# Side-chain swaps in a minibinder for a putative HTH-type transcriptional regulator

The target is a putative helix-turn-helix (HTH) transcriptional regulator, or possibly one domain of it: MENDKLDEIDIKILNALQDNSEISFESLGKDLGVSKSTIHYRVMNLKERGIIKKFTAIVDPEKVGMGILAVSLIRAHYNPGYVEYIGDKLKNIQGVWGVYFLIGEHDFVVLIRAKDKEDLNRIVETFISMKEIERSNTHVIIKKIKEDIRVDI

The starting design is an 89-residue minibinder: MKLTFTLEQLKKFKKKVDELVDEVEENGGDEDYIESVMILSAMVFNSDLRREGDLIVAEFRLARGPFEEATDEHYEIAEELAQEIYDSL

Predicted complex (target, then binder):
């Protein structure tokens, strides 16, 4: 099934909003050579199609007391159907902000923000307390070199 | 270095390591000893944990990272401290 494709205007809107979501539709319309009404309809369409998932603030974790970043590689005792079960448990752990099912030696990668050493310990202990988890390998991130959530289009 | 724990022992072990770090950070001391304590802490937080039945086997390895200038003696002391804490559980 082929859905409507993104055209040049849609792409420019997505890029502009990823750079600054507070830009007015009037200003954006002027920049793109289309009416404010056109921008409004395009943005609504992109939201309805789930291309724009939501508007939200991006918070600096360190400035709000979440100063420890970590990554955990998880090897699970895997049976057909376990991916949803284990994934649901992992995603609901406080401090876990990303869970990805992998192809390879490890089954999941888990992205962690923790307040301090004790908070990280709680998260890691939760992993290994789950019978379904056979191995967890946790790495503290000591420097963020690049972290950009924008999608290049 | 591998050590084998119950979950309760692992929790106690990590807590004792944190207490040792706190002591060194508050009171200072010999620079080589401090380096060894910080290595121990990093080994524990970057642990590779594997379930074996009701027990947890922890492998404490430190790849590269902030300890590039650490010597074999620093690691030996860190492992001795880990063993001493483990034996006290």
């Amino acid at each position: 099934m082929e859905n409507d494709k993104l055209d040049e205007i849609d792409i420019k809107i997505l890029n502009a909003l990823q750079d600054n979501s507070e830009i007015s539709f009037e200003s954006l319309g002027k920049d793109l050579g289309v009416s404010k009404s056109t921008i409004h309809y395009r943005v609504m369409n992109l939201k309805e199609r789930g291309i724009i998932k939501k508007f939200t603030a991006i918070v600096d974790p360190e400035k709000v007391g979440m100063g420890i970043l970590a990554v955990s590689l998880i090897r699970a005792h895997y049976n057909p159907g376990y991916v949803e079960y284990i994934g649901d448990k992992l995603k609901n752990i406080q401090g876990v902000w990303g869970v990805y099912f992998l192809i390879g030696e490890h089954d999941f990668v888990v992205l962690i923000r923790a307040k301090d050493k004790e908070d990280l310990n709680r998260i890691v202990e939760t992993f290994i307390s789950m019978k379904e988890i056979e191995r967890s390998n946790t790495h503290v991130i000591i420097k963020k070199i690049k972290e950009d959530i924008r999608v290049d289009i | 270095m591998k050590l084998t724990f119950t979950l309760e022992q692992l929790k106690k072990f990590k807590k004792k390591v944190d207490e040792l770090v706190d002591e060194v950070e508050e009171n200072g001391g010999d620079e080589d000893y401090i380096e060894s304590v910080m290595i121990l802490s990093a080994m524990v937080f970057n642990s590779d944990l594997r379930r074996e039945g009701d027990l947890i086997v922890a492998e404490f390895r430190l790849a590269r990272g902030p300890f590039e200038e650490a010597t074999d003696e620093h690691y030996e002391i860190a492992e001795e401290l880990a063993q001493e804490i483990y034996d006290s559980l």

The site on the target has a helical stretch from Lys117 to Ser129, a short loop, and a strand from Glu134 to Val140, with Ile142 just beyond. The binder faces the helical stretch with its first two helices and pairs its second strand with the target's strand. Any residue numbered above 89 belongs to the target.

All structures and binding outcomes here are computational estimates, and none has been measured. Each step makes one or more swaps in the incumbent, the best design so far.

## S47N and D48Q

What happens when S47N and D48Q put two amides on the binder's second strand? Predicted affinity hardly moves, and the starting design stays. Asn47 keeps the backbone pairing with target Thr138 and adds contact with Val124. Gln48 gives up the salt bridge to Arg135 but hydrogen-bonds to the backbone of Thr138, so gains and losses may cancel.

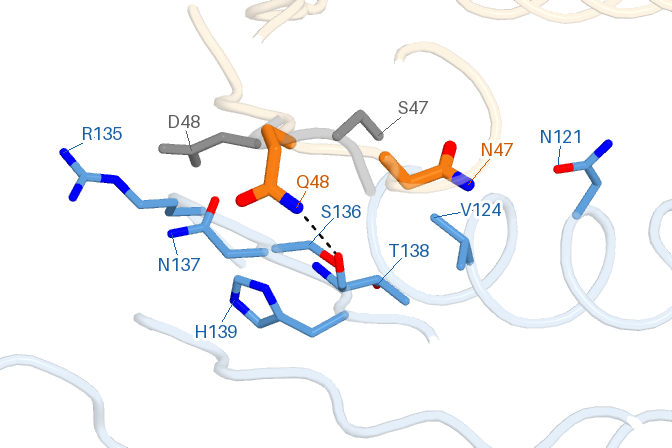
S47N and D48Q near Val124, Arg135 and Thr138, with old side chains in gray, new ones in orange and target residues in blue. In every panel, a dashed line is a polar contact in that particular model; the text goes by what most predictions agree on, which may be fewer bonds.

## L49R

How does L49R, further along that strand, fare? It is predicted to diminish binding sharply and is dropped. The binder's Leu49 rests against target Ile128 while its backbone pairs with Ser136. With arginine, the binder cannot be placed reliably, so there are no new contacts to read. A charge is probably costly beside so hydrophobic a neighbor.

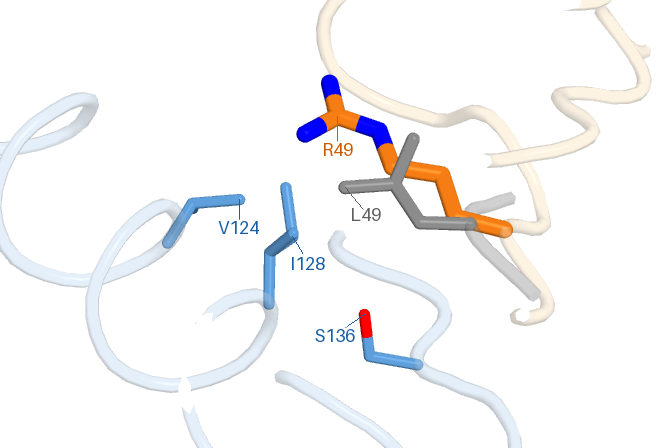
L49R with target Val124, Ile128 and Ser136.

## K14H

What does K14H do on the binder's first helix? Predicted affinity rises steeply, and this variant becomes the incumbent. Lys14 touches target Asn121, whereas His14 lies against both Asn121 and Glu125 and hydrogen-bonds to the glutamate. A compact polar ring seems to suit these neighboring helical turns. Elsewhere, target Lys117 trades a hydrogen bond with binder Ser41 for a salt bridge with Asp22, which may contribute.

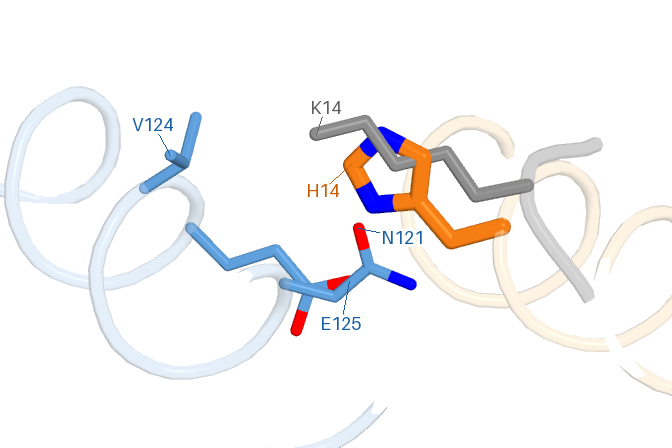
K14H beside target Asn121, Val124 and Glu125.

## L49S

What comes of a small polar residue on the second strand, as in L49S? The variant is inferior by the score, so leucine stays. Ser49 still touches target Ile128 and pairs with Ser136, and binder Leu10 now meets Ile128 too. Serine presumably covers less of that nonpolar surface than leucine does.

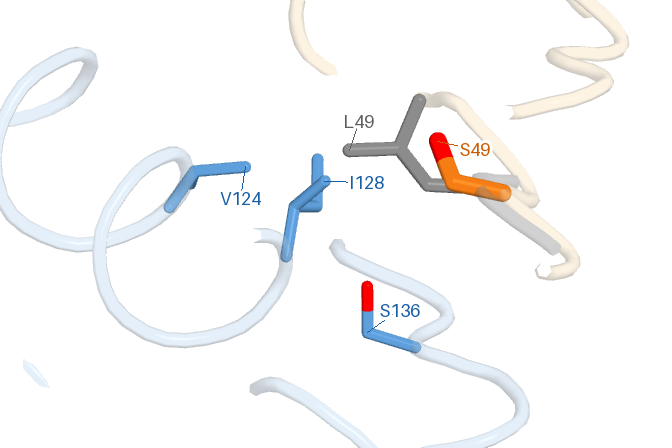
L49S facing target Val124, Ile128 and Ser136.

## D22S and L49F

How do D22S on the first helix and L49F on the second strand work together? Predicted affinity falls a long way, and neither is kept. Ser22 loses the salt bridge to target Lys117, while Phe49 reaches Val124 as well as Ile128. Binder Asn46 also shifts its hydrogen bond from the Val140 backbone to His139. The lost charge pair, the bulky ring or both could be responsible.

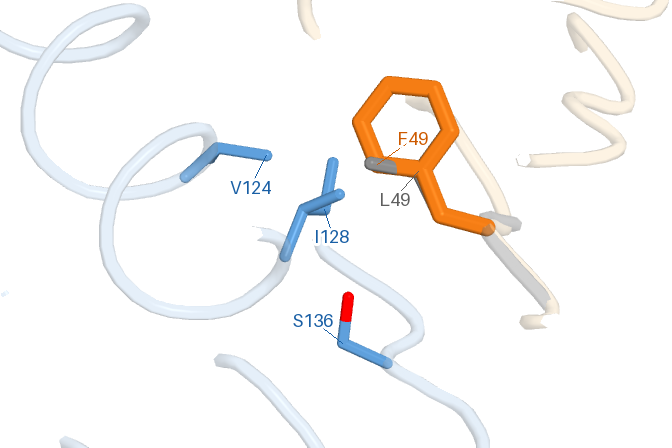
L49F against target Val124, Ile128 and Ser136.

## D18N

Does removing a charge from the first helix with D18N matter? It is predicted to boost binding and joins K14H in the incumbent. Asp18 touches target Lys117 and hydrogen-bonds to Asn121, while Asn18 retains only the Lys117 contact, so the contacts do not explain the gain. One possibility is that a neutral amide sits more comfortably near the target's acidic Glu118.

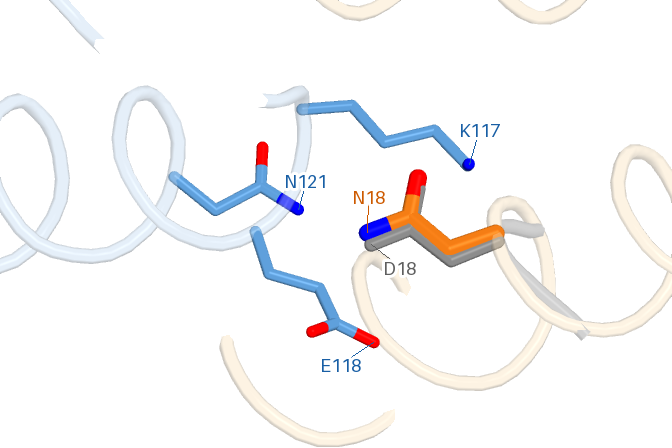
D18N among target Lys117, Glu118 and Asn121.

## N46Y and L49Q

What if N46Y, in the loop before the second strand, accompanies L49Q? The pair is far inferior by the score and is set aside. Asn46 only grazes target Thr138, His139 and Val140, whereas Tyr46 settles against Val140. Gln49 keeps leucine's partners, Ile128 and Ser136, and binder Arg61 loses its hydrogen bond to Asn137. A polar amide beside Ile128 is a plausible cost, but the two swaps cannot be separated.

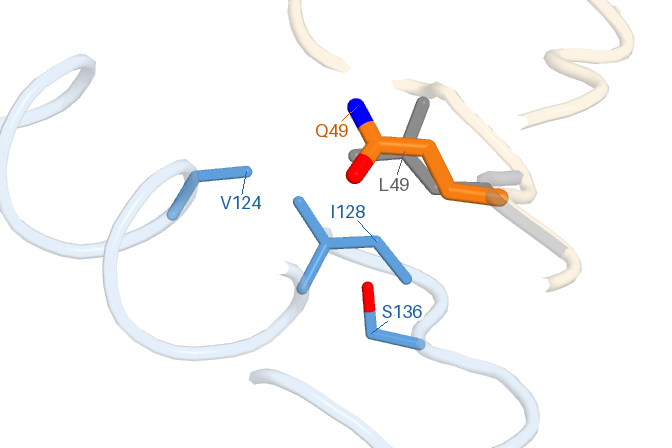
L49Q near target Val124, Ile128 and Ser136.

## R50P

How does the second strand respond to R50P? Predicted affinity falls steeply, and arginine remains. Binder Arg50 lies near the target's Arg75 and Arg135, and proline removes that meeting of positive charges while touching Arg135. However, proline restricts the backbone and lacks an amide hydrogen, so it may strain a strand that pairs with the target on either side of it.

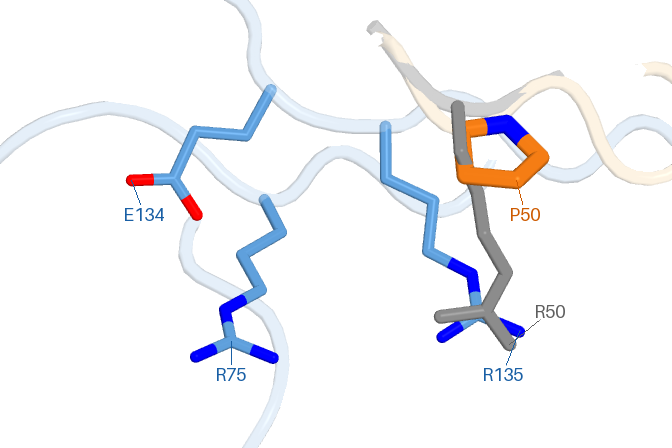
R50P with target Arg75, Glu134 and Arg135.

## H14F and P66I

What follows from H14F on the first helix and P66I in a binder loop? Together they are predicted to diminish binding, and the incumbent stands. Phe14 still lies against target Asn121 and Glu125 but cannot make histidine's hydrogen bond to Glu125. Ile66 meets Ile142, as proline does. The missing bond is a likely cause, though a more flexible loop could also matter.

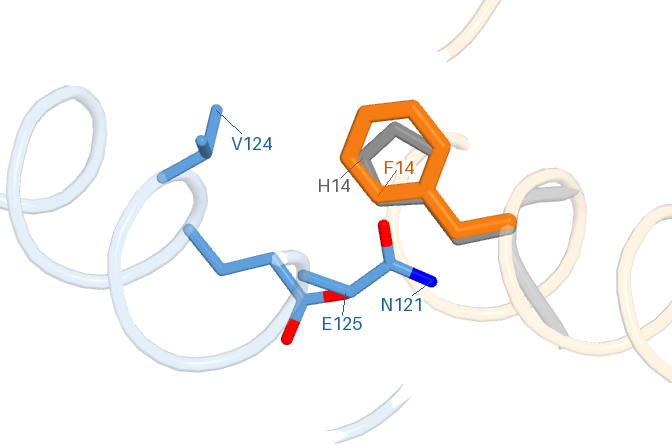
H14F next to target Asn121, Val124 and Glu125.

## L49Y

Where does L49Y, an aromatic swap on the second strand, rank? It is inferior by the score and goes no further. Tyr49 preserves the contacts with target Ile128 and Ser136 and extends to Val124. Touching more of the target need not mean fitting it better, and the rigid ring or its hydroxyl may be awkward here.

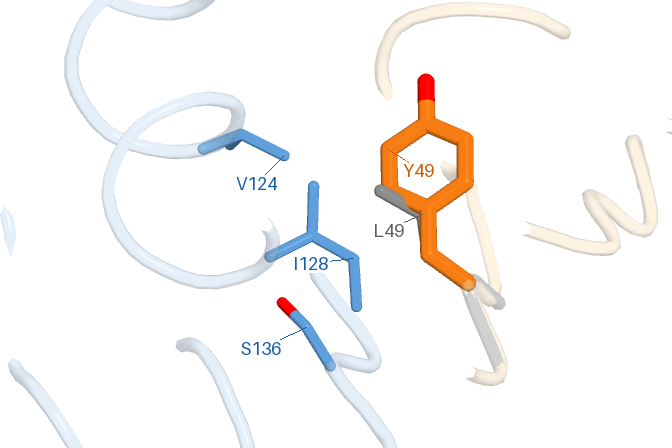
L49Y alongside target Val124, Ile128 and Ser136.

## R51Y

What is the effect of R51Y, two residues along? A large fall in predicted affinity rules it out. Binder Arg51 hydrogen-bonds to the target backbone at Ile128, Met130 and Ile133, where the helix gives way to the loop. Tyr51 keeps the bond to Ile128 and the backbone pairing with Glu134 but loses the bonds to the loop. A lone hydroxyl probably cannot replace arginine's fan of hydrogen-bond donors.

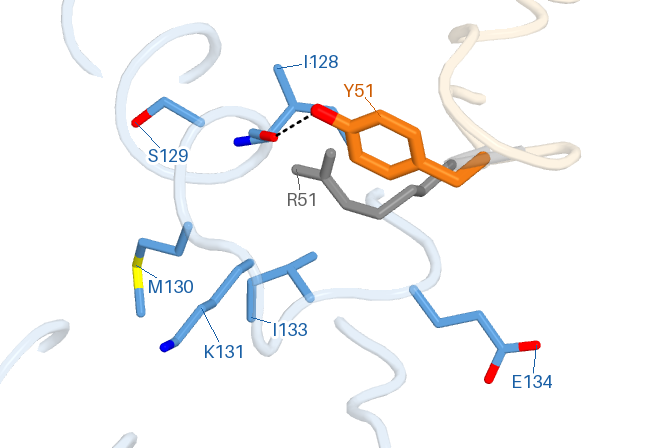
R51Y by target Ile128, Met130, Ile133 and Glu134.

## R61K

Does R61K, exchanging one positive residue for another in a binder loop, make a difference? Predicted binding is about level, and the incumbent is retained. Arg61 hydrogen-bonds to target Asn137, while Lys61 finds no lasting partner on the target. That bond appears to be worth little.

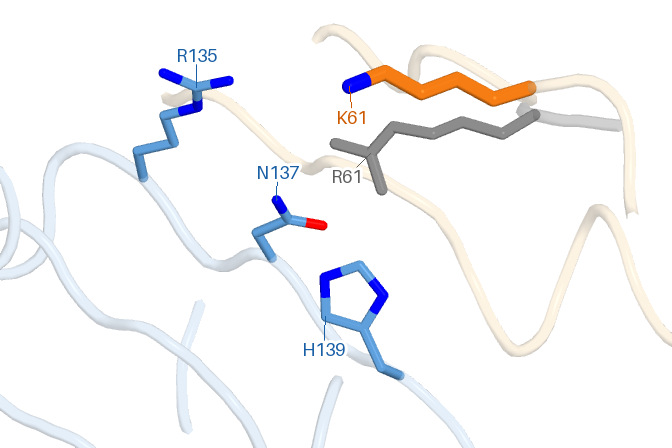
R61K with target Arg135, Asn137 and His139.

## L10Q

How does L10Q on the first helix turn out? It is predicted to diminish binding greatly and is discarded. Leu10 only brushes target Glu125 and Ile128, and Gln10 makes no persistent contact. Yet binder His14 loses its hold on Glu125, and Asn18 comes away from Lys117. This suggests that leucine helps position the whole helix.

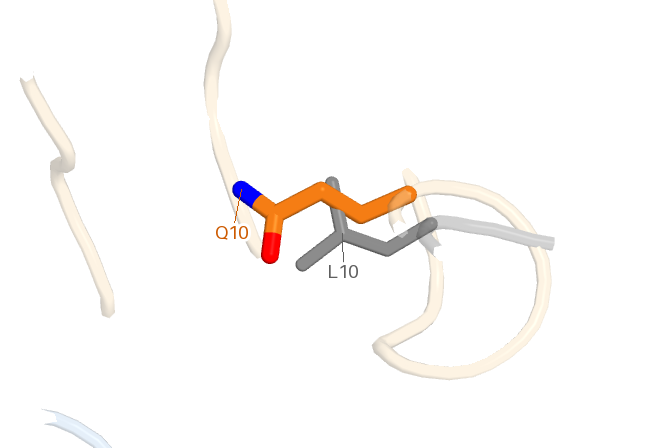
L10Q, with the old binder overlaid on the new pose and no target residue near enough to draw.

## L49M

What about L49M, a flexible nonpolar option on the second strand? Predicted affinity is essentially unchanged, so the incumbent keeps leucine. Met49 holds on to target Ile128 and Ser136 and also reaches Val124. Since serine and tyrosine both rank lower, this position seems to prefer a medium-sized hydrophobic side chain.

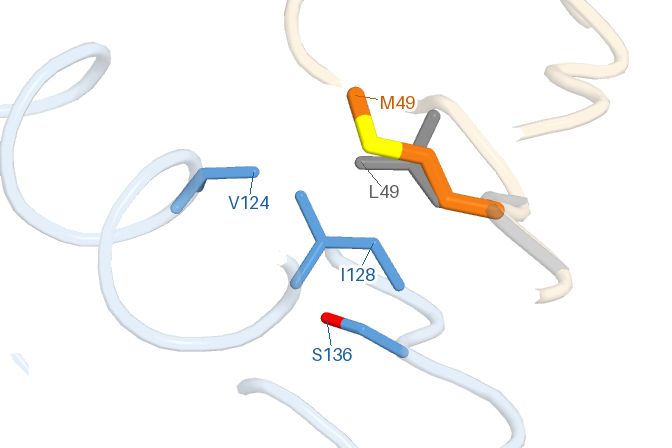
L49M beside target Val124, Ile128 and Ser136.

## K11D

What does reversing a charge on the first helix with K11D bring? Predicted affinity falls, and lysine stays. Both side chains touch target Glu125, but Asp11 puts a negative charge next to it where Lys11 offers a positive one. Repulsion is the simplest interpretation.

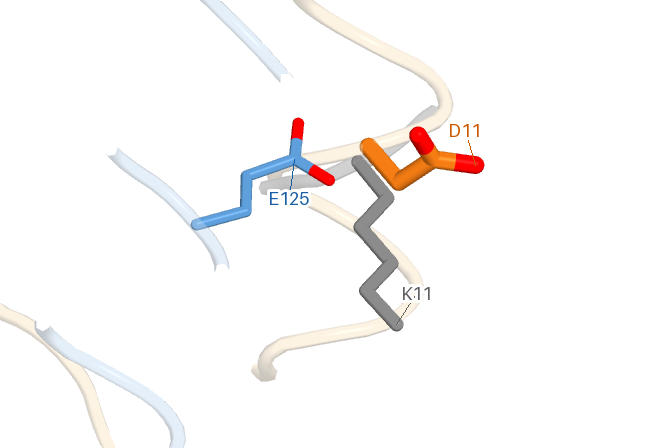
K11D opposite target Glu125.

## F45L and R61N

How do F45L on the second helix and R61N in a loop compare with the incumbent? The pair is superior by the score, and both are kept. Leu45 touches target Lys117 and Leu120, as Phe45 does, while Asn61 loses the hydrogen bond to Asn137. Binder Asn18 gains contact with Glu118 and a hydrogen bond to Asn121. The smaller leucine may let the first helix settle better, but neither swap is tested alone.

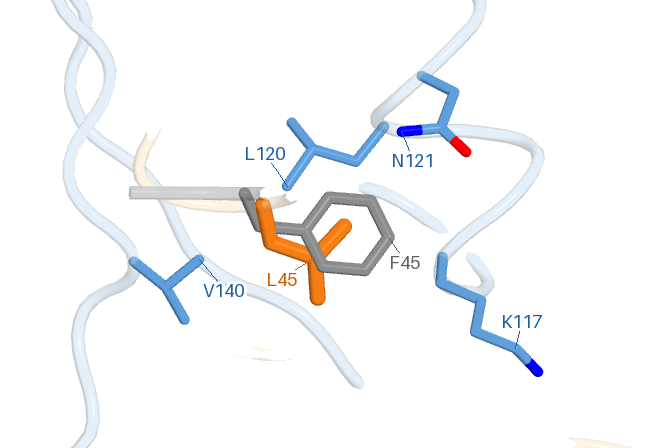
F45L among target Lys117, Leu120, Asn121 and Val140.

## The top-ranked design

The best variant carries K14H, D18N, F45L and R61N, and its sequence is: MKLTFTLEQLKKFHKKVNELVDEVEENGGDEDYIESVMILSAMVLNSDLRREGDLIVAEFNLARGPFEEATDEHYEIAEELAQEIYDSL

It is far superior to the start by the score, and its interface is predicted with confidence.

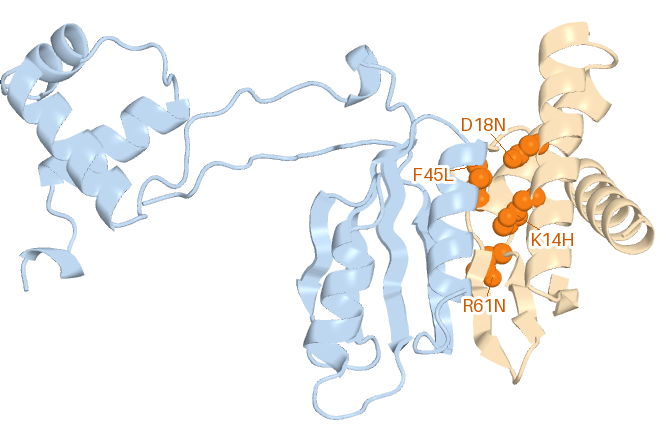
The whole final complex, with the target in pale blue, the binder in pale orange and side chains that differ from the start as orange spheres.

## What this target wants from a binder

The predictions favor a binder strand that pairs with target Thr138, Ser136 and Glu134 through positions 47, 49 and 51. Position 49 does best with leucine or methionine against Ile128, and position 51 with an arginine that bonds to the backbone of the target's loop.

Along the target's helix, they favor lysine over aspartate at binder position 11, a hydrogen-bonding histidine at 14 and a neutral asparagine at 18, with Leu10 apparently supporting the arrangement. The best design also sets Asp22 against Lys117 and Leu45 against Lys117 and Leu120, though the evidence for both comes from paired swaps. A target contact at position 61 appears dispensable.

The changes to avoid, by these predictions, are arginine, serine or tyrosine at binder position 49, proline at 50, tyrosine at 51, glutamine at 10 and an acid facing the target's Glu125.